The target was a DUF2262 domain-containing protein from Brachyspira hampsonii.

Target sequence: MNIKKTVTDFLIDKQCLELAQEWVITNEQIDENTYKNQSGELITIPIKEEDFFNAIYIDTILIDFDEDETRPDTTLHILFEPDYFKHHSLIIYIDGERNIEYGDIAG

Starting nanobody, numbered sequentially along the chain: EVQLVESGGGTVQPGGSLRLSCEVSGTIVSSNPMGWDRQAPGKQRELVATIFSKGFTAYADSVKGRFAISRDKDKNTVYLEMNNLKPEDTAVYYCDVHTFDSSSGTWKRSWGQGTQVTVSS

Predicted starting complex, target first:
Amino acid sequence: MNIKKTVTDFLIDKQCLELAQEWVITNEQIDENTYKNQSGELITIPIKEEDFFNAIYIDTILIDFDEDETRPDTTLHILFEPDYFKHHSLIIYIDGERNIEYGDIAG
Amino acid sequence: EVQLVESGGGTVQPGGSLRLSCEVSGTIVSSNPMGWDRQAPGKQRELVATIFSKGFTAYADSVKGRFAISRDKDKNTVYLEMNNLKPEDTAVYYCDVHTFDSSSGTWKRSWGQGTQVTVSS
């Protein structure tokens, strides 16, 4: 499994760029199109697609070996730099049949 | 043209519960990020809870596990269920919405008039 491609495909499929913009605008507004995140970084709306995908990093990979095949086999915690999600991570669950589920936003 | 009307505030004892409502007109609650802010006397307004267009929620650390934001698309209403209330939750609670203004290309934030919540010992 190519983890980078898996994450990228999931983020496109679930329209996470659009979601990121909703989160960014709940931050402190500096001017008409610019917001300051909790770390003091400036983010301009709209977020360019290239910038969004270049900001991704995988914070945590959890692998769960379980006798119950209904539980996720792999859990990915995705973060961004600059931070678009107010210290929250995106969580991707990948089950034993390699079905990919959008799990939650956690922080 | 966007109007928000909060209700459901009141006085409760510590450990009590309240449910705030925010009736919205001029926009659709499920199409926009919406939230609750609060302001206690002499303090800065703080974000309490947000519900995003896709239904994800976020909370201030001080209220996690005690407060729950939700919405009812049919009534165009957003709710804040507040449980295990503490004296420090005493504040005026404001409902807000962010809407995209296509003519200017910017997001606009609108607020209601607020509803008082008092938690007295």

All structures and binding effects described here were computed, and none was measured.

The first mutant, F56L/W107I, was expected to weaken the complex greatly. In the starting nanobody, F56 in CDR2 lay against target L19 and I105, and W107 in CDR3 against target I25. The mutant could not be placed reliably on the target. Both substitutions kept hydrophobic character but gave up a broad ring, so lost surface was a plausible cause. The starting design remained the incumbent.

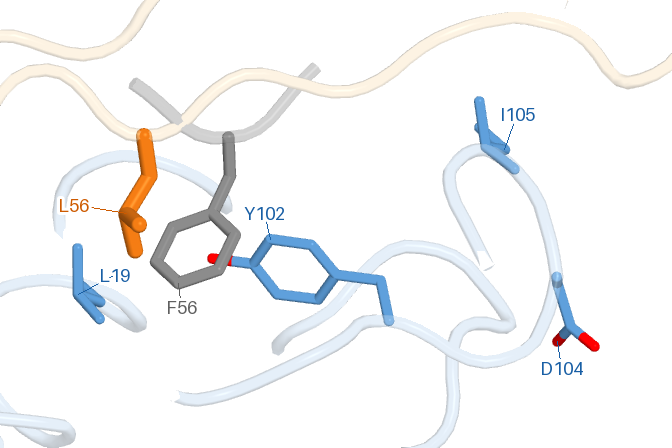
F56L beside target L19 and I105, with the old side chain gray, the new one orange and target residues blue. Dashes in these pictures mark polar contacts in a single prediction; a bond that most other predictions lack is treated as absent in the text.

Set against the incumbent, F52M/F56Y was predicted to bind about the same and was not kept. M52 in CDR2 touched target E22 and W23 as F52 had, suggesting that a flexible nonpolar chain could stand in for the ring. Y56 retained target L19 and exchanged I105 for W23.

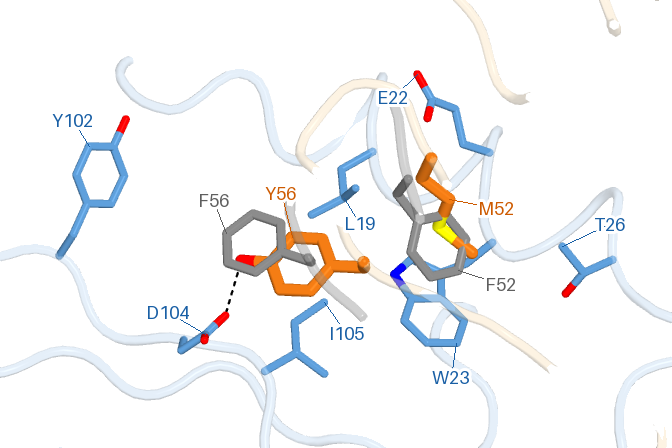
F52M and F56Y among target L19, E22, W23 and I105.

F52G/G105A shifted predicted binding sharply for the worse, leaving no dependable pose. Glycine removed the side chain that covered target E22 and W23, whereas the binder's G105 in CDR3 had no stable contact to lose. The loss at 52 was the likelier cause.

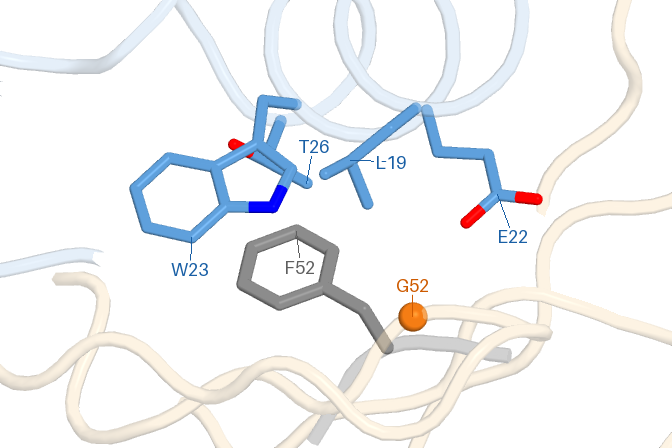
F52G near target E22, W23 and T26.

S53Q/H98P was expected to destabilize the complex severely, and its placement was uncertain. S53 in CDR2 had hydrogen-bonded to target E22 through both backbone and side chain. H98 in CDR3 had rested on target I25 and T26 and bonded to the I25 backbone. Glutamine may have been too long for the serine's role, and proline could have distorted the base of CDR3.

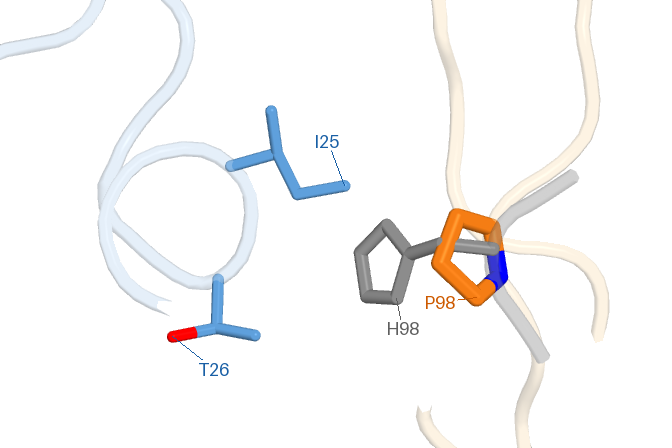
H98P overlaid on the earlier design's pose, beside target I25 and T26.

Compared with the incumbent, P33D/F56W was a far weaker predicted binder, with no settled binding mode. P33 in CDR1 had sat against target E22, so aspartate risked pairing like charges. Tryptophan may also have crowded the space by target L19 and I105.

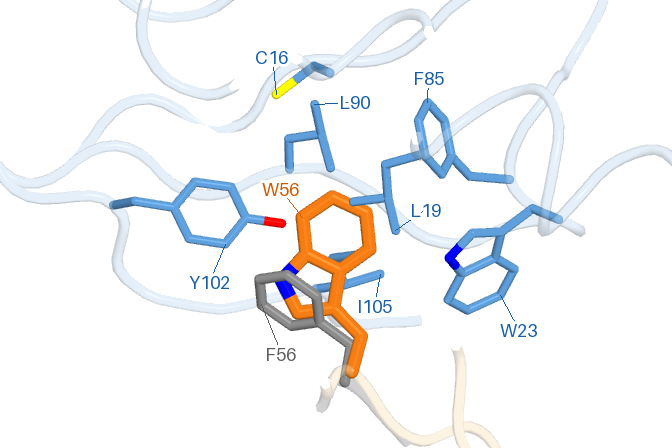
F56W overlaid on the earlier design's pose, near target L19, W23 and I105.

P33R/F52R moved computed binding strongly in the unfavorable direction and gave no credible complex. Both original residues touched target E22, which might seem to invite a positive charge. Two long, charged chains were perhaps a poor replacement for close nonpolar packing there and on target W23.

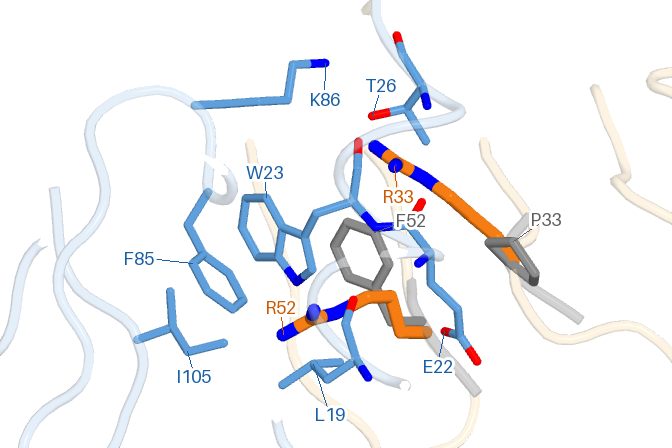
P33R and F52R overlaid on the earlier design's pose, around target E22, W23 and T26.

F56N/S104A was expected to strengthen the complex, and it became the incumbent. N56 kept target I105 but released L19, which the binder's K54 in CDR2 now touched while losing its hydrogen bond to target Q15. S104 in CDR3 had only grazed target E32, and A104 made no lasting contact. These changes did not clearly explain the gain, but they showed that position 56 could do without a ring.

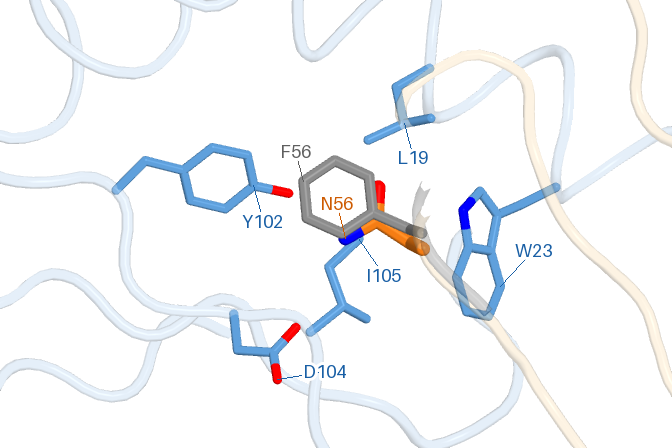
F56N near target L19, W23 and I105.

Relative to this new incumbent, F52H/K54G was predicted to bind much more weakly and lacked a reliable pose. F52 had covered target E22, W23 and T26, and K54 had lain on target L19. A more polar ring and a deleted side chain probably thinned the packing along this target helix.

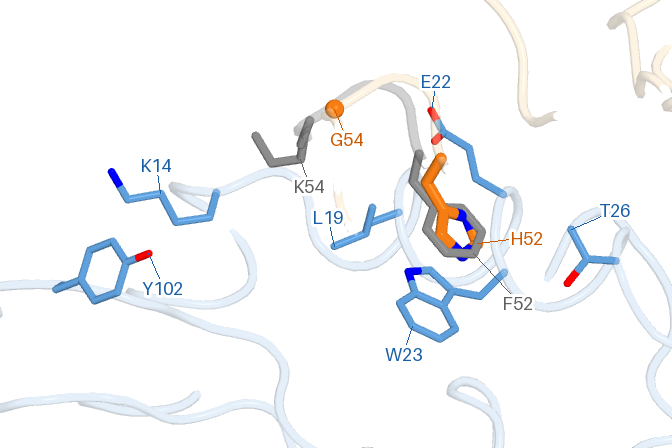
F52H and K54G alongside target L19, E22, W23 and T26.

P33S/A58G lowered predicted affinity steeply, and no convincing arrangement emerged. The substitutions removed the proline ring from target E22 and, in CDR2, a methyl group from target W23. Both also freed the backbone, which may have loosened the loops.

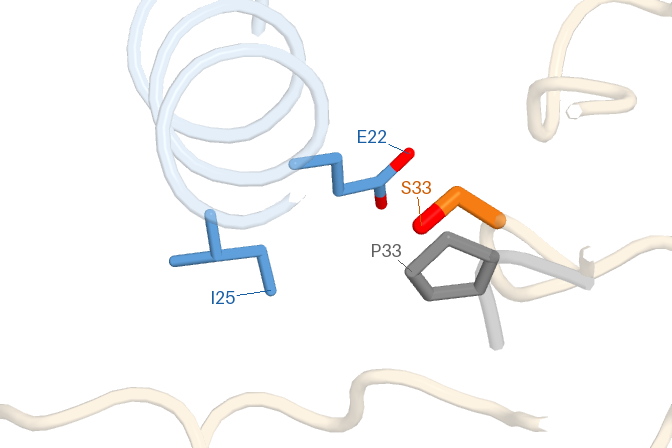
P33S beside target E22 and I25.

P33N/H98I was expected to weaken the complex drastically, leaving its geometry unresolved. Asparagine put a polar amide where proline had met target E22. Isoleucine seemed a reasonable partner for target I25, which H98 had touched, so suspicion fell more on position 33.

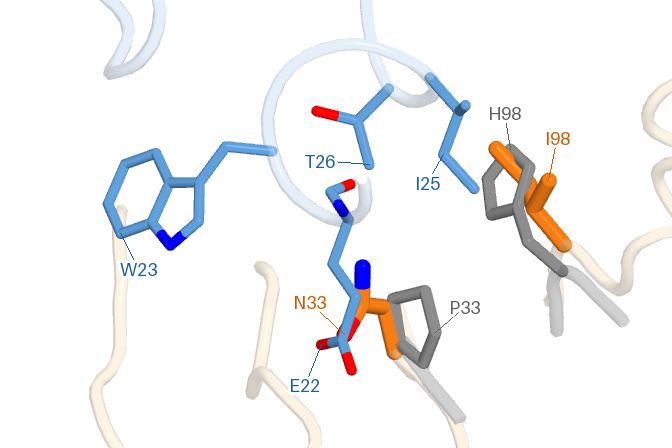
P33N and H98I overlaid on the earlier design's pose, near target E22, I25 and T26.

Against the incumbent, P33R/S53G was modelled as a far weaker binder with no trustworthy pose. It disturbed two contacts with target E22 at once, replacing the compact proline and removing the serine's hydrogen-bonding hydroxyl.

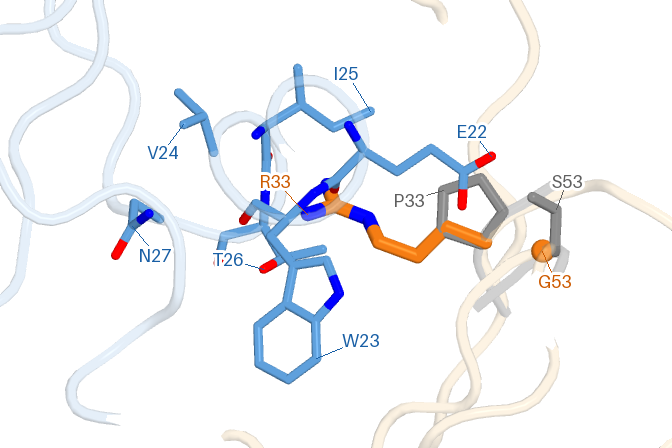
P33R and S53G overlaid on the earlier design's pose, around target E22, I25 and T26.

P33R/A104L also shifted predicted binding heavily downward, without a clear placement. A104 had no regular target partner, so the direct loss was again proline's contact with target E22. Arginine at 33 had now fared badly beside three different substitutions, suggesting that its bulk outweighed any attraction to the glutamate.

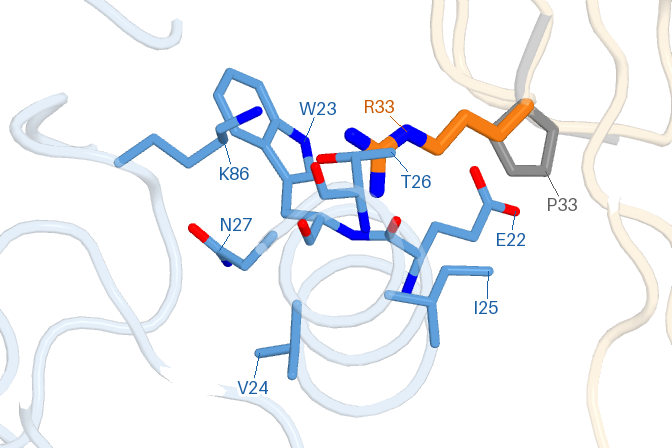
P33R overlaid on the earlier design's pose, near target E22, I25 and T26.

F52V/N56L was expected to undermine the complex badly and could not be positioned with confidence. Short, branched valine probably could not span target E22, W23 and T26 as phenylalanine did. Leucine's own effect, in place of N56 against target I105, could not be separated out.

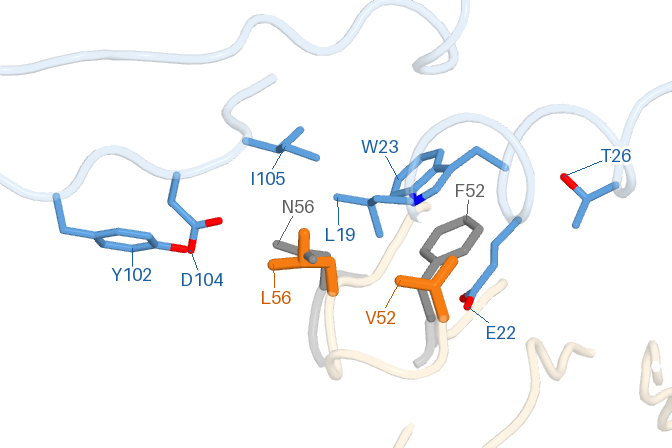
F52V and N56L among target L19, E22, W23, T26 and I105.

Next to the incumbent, T57M/W107L was computed to bind far less tightly, with no well-defined pose. T57 in CDR2 had merely brushed target W23, while W107 lay on target I25. This second setback with an aliphatic residue at 107 hinted that the broad indole mattered.

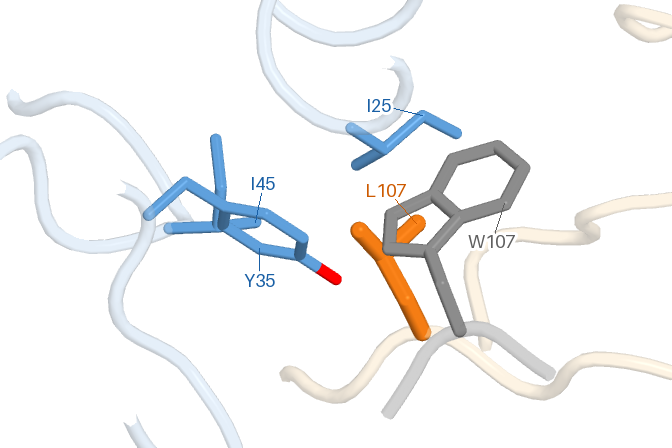
W107L near target I25, Y35 and I45.

N56F/A58D shifted predicted binding favorably and became the incumbent. The restored F56 touched target L19, Y102, D104 and I105, while the binder's K54 lost its packing on L19. D58 kept alanine's contact with target W23 and added a hydrogen bond to target H88. Broader packing and a new polar anchor could both have contributed.

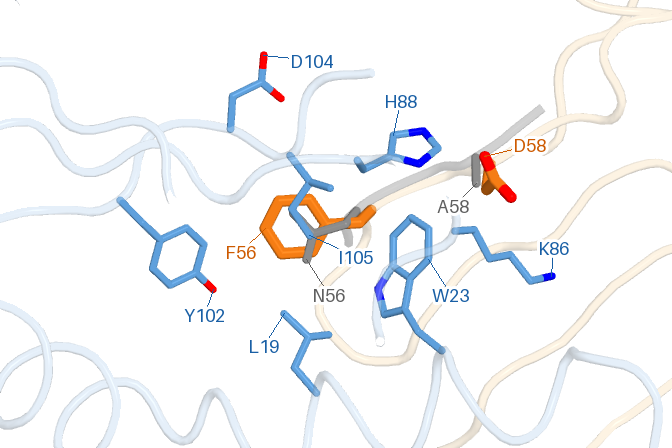
N56F and A58D near target L19, W23, H88, Y102 and I105.

P33S/G105A was expected to weaken the complex, though it still gave a pose. S33 only skimmed target E22 and T26, where proline had packed against E22, and A105 lost glycine's faint touch on target N33. The binder's D58 gained a salt bridge to target K86, but this apparently did not compensate.

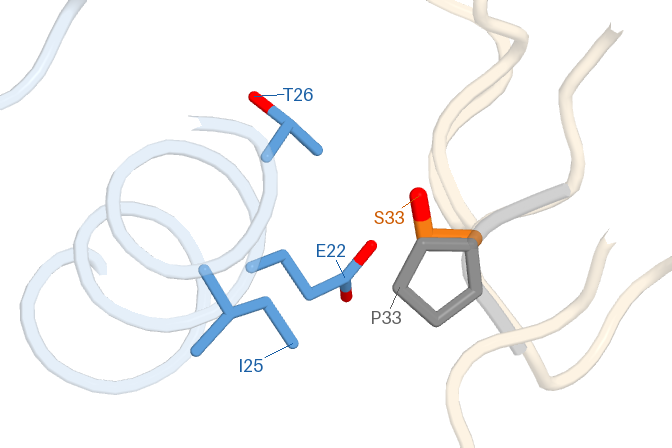
P33S beside target E22, I25 and T26.

Versus the incumbent, S53Y/D58I was predicted to bind much more weakly, and its binding mode was uncertain. Tyrosine put a large ring where serine had bonded to target E22, and isoleucine could not reproduce aspartate's hydrogen bond to target H88. Either change might have been enough.

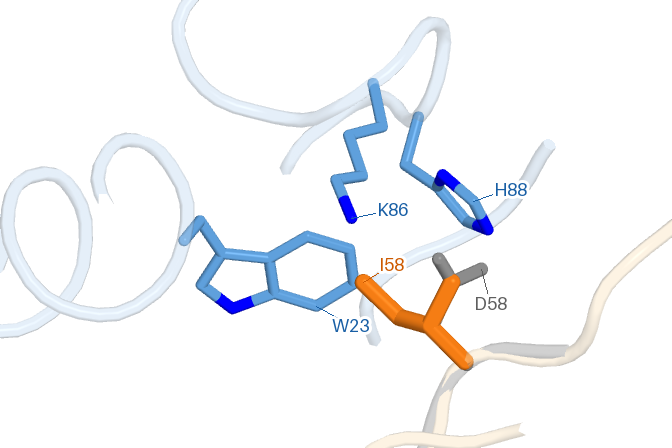
D58I overlaid on the earlier design's pose, near target W23, K86 and H88.

F52Y/K54E cut predicted affinity sharply and yielded no reliable complex. Tyrosine added a hydroxyl to the ring lying on target E22, W23 and T26, possibly where it could not be accommodated. K54 had only grazed target K14, Q15 and L19, but reversing its charge may have been costly near an acidic helix.

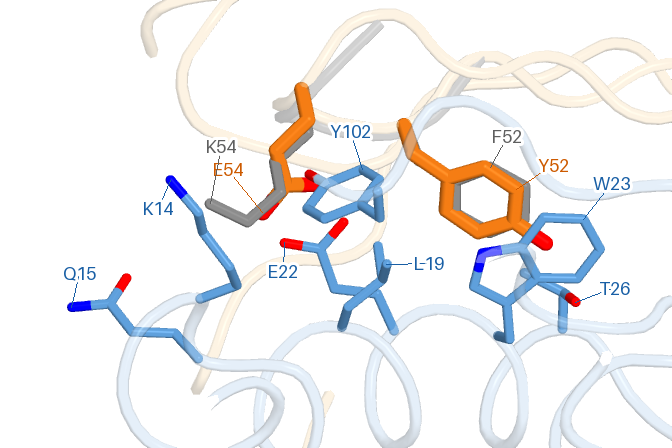
F52Y and K54E overlaid on the earlier design's pose, along target K14, Q15, L19, E22 and W23.

K54R/H98I was expected to strengthen the complex and replaced the incumbent. R54 turned lysine's glancing contacts into hydrogen bonds to the backbone of target K14 and Q15, plus packing on L19, a role suited to arginine's reach and multiple donors. I98 covered target T26 as well as I25. The binder's P33 also gained those two residues, and its T106 bonded to the backbone of target E32. Neither substitution could claim the gain alone, but the result suggested that P33N had been the main liability in P33N/H98I.

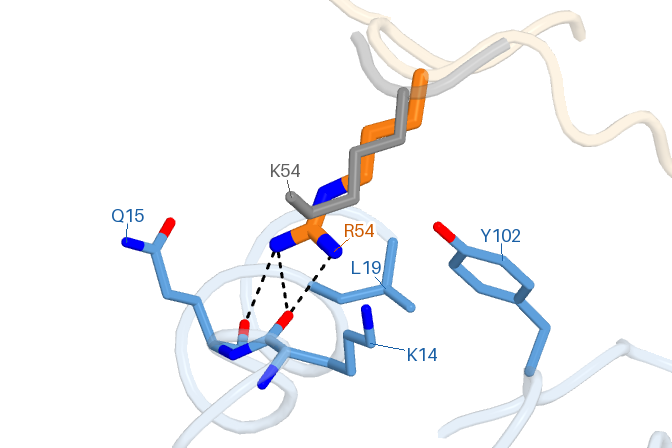
K54R beside target K14, Q15 and L19.

This mutant was the best design overall and was predicted to bind far better than the start. It carried K54R/A58D/H98I/S104A, with position 56 back at phenylalanine.

Final sequence: EVQLVESGGGTVQPGGSLRLSCEVSGTIVSSNPMGWDRQAPGKQRELVATIFSRGFTDYADSVKGRFAISRDKDKNTVYLEMNNLKPEDTAVYYCDVITFDSSAGTWKRSWGQGTQVTVSS

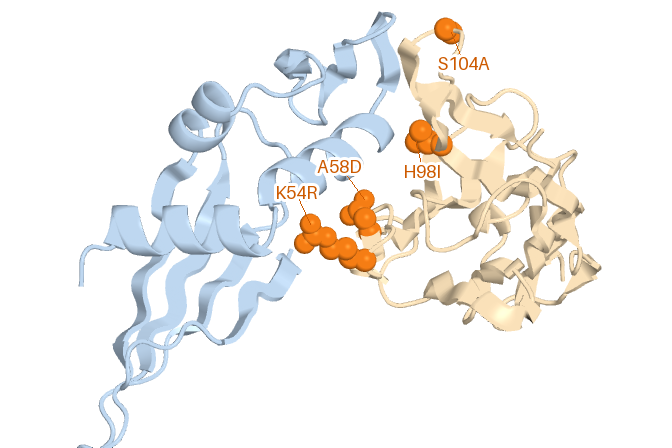
The whole final complex, with the target pale blue, the binder pale orange and side chains that differ from the start as orange spheres.

The predictions favored a binder that covered the target helix from L19 to T26 with closely fitting, largely nonpolar side chains. These were compact P33 against target E22, I25 and T26, F52 over target E22, W23 and T26, and I98 and W107 on target I25. Methionine appeared tolerable at 52. Position 56 was more permissive: phenylalanine bridged target L19 and I105, but tyrosine and asparagine also appeared in competitive designs.

Around this core, the predictions favored well-placed hydrogen bonds: small S53 to target E22, long R54 to the backbone of target K14 and Q15, and acidic D58 to target H88. The binder's T106 and R109 added bonds to the backbone of target E32 and T26, respectively.

The predictions argued against replacing P33 or S53, putting small or polar residues at 52, placing glycine or glutamate at 54, proline at 98 or isoleucine at 58, and shrinking W107. Because every mutant carried two substitutions, these cautions were inferences from pairs, best supported at binder positions 33 and 52, where the pattern recurred most often.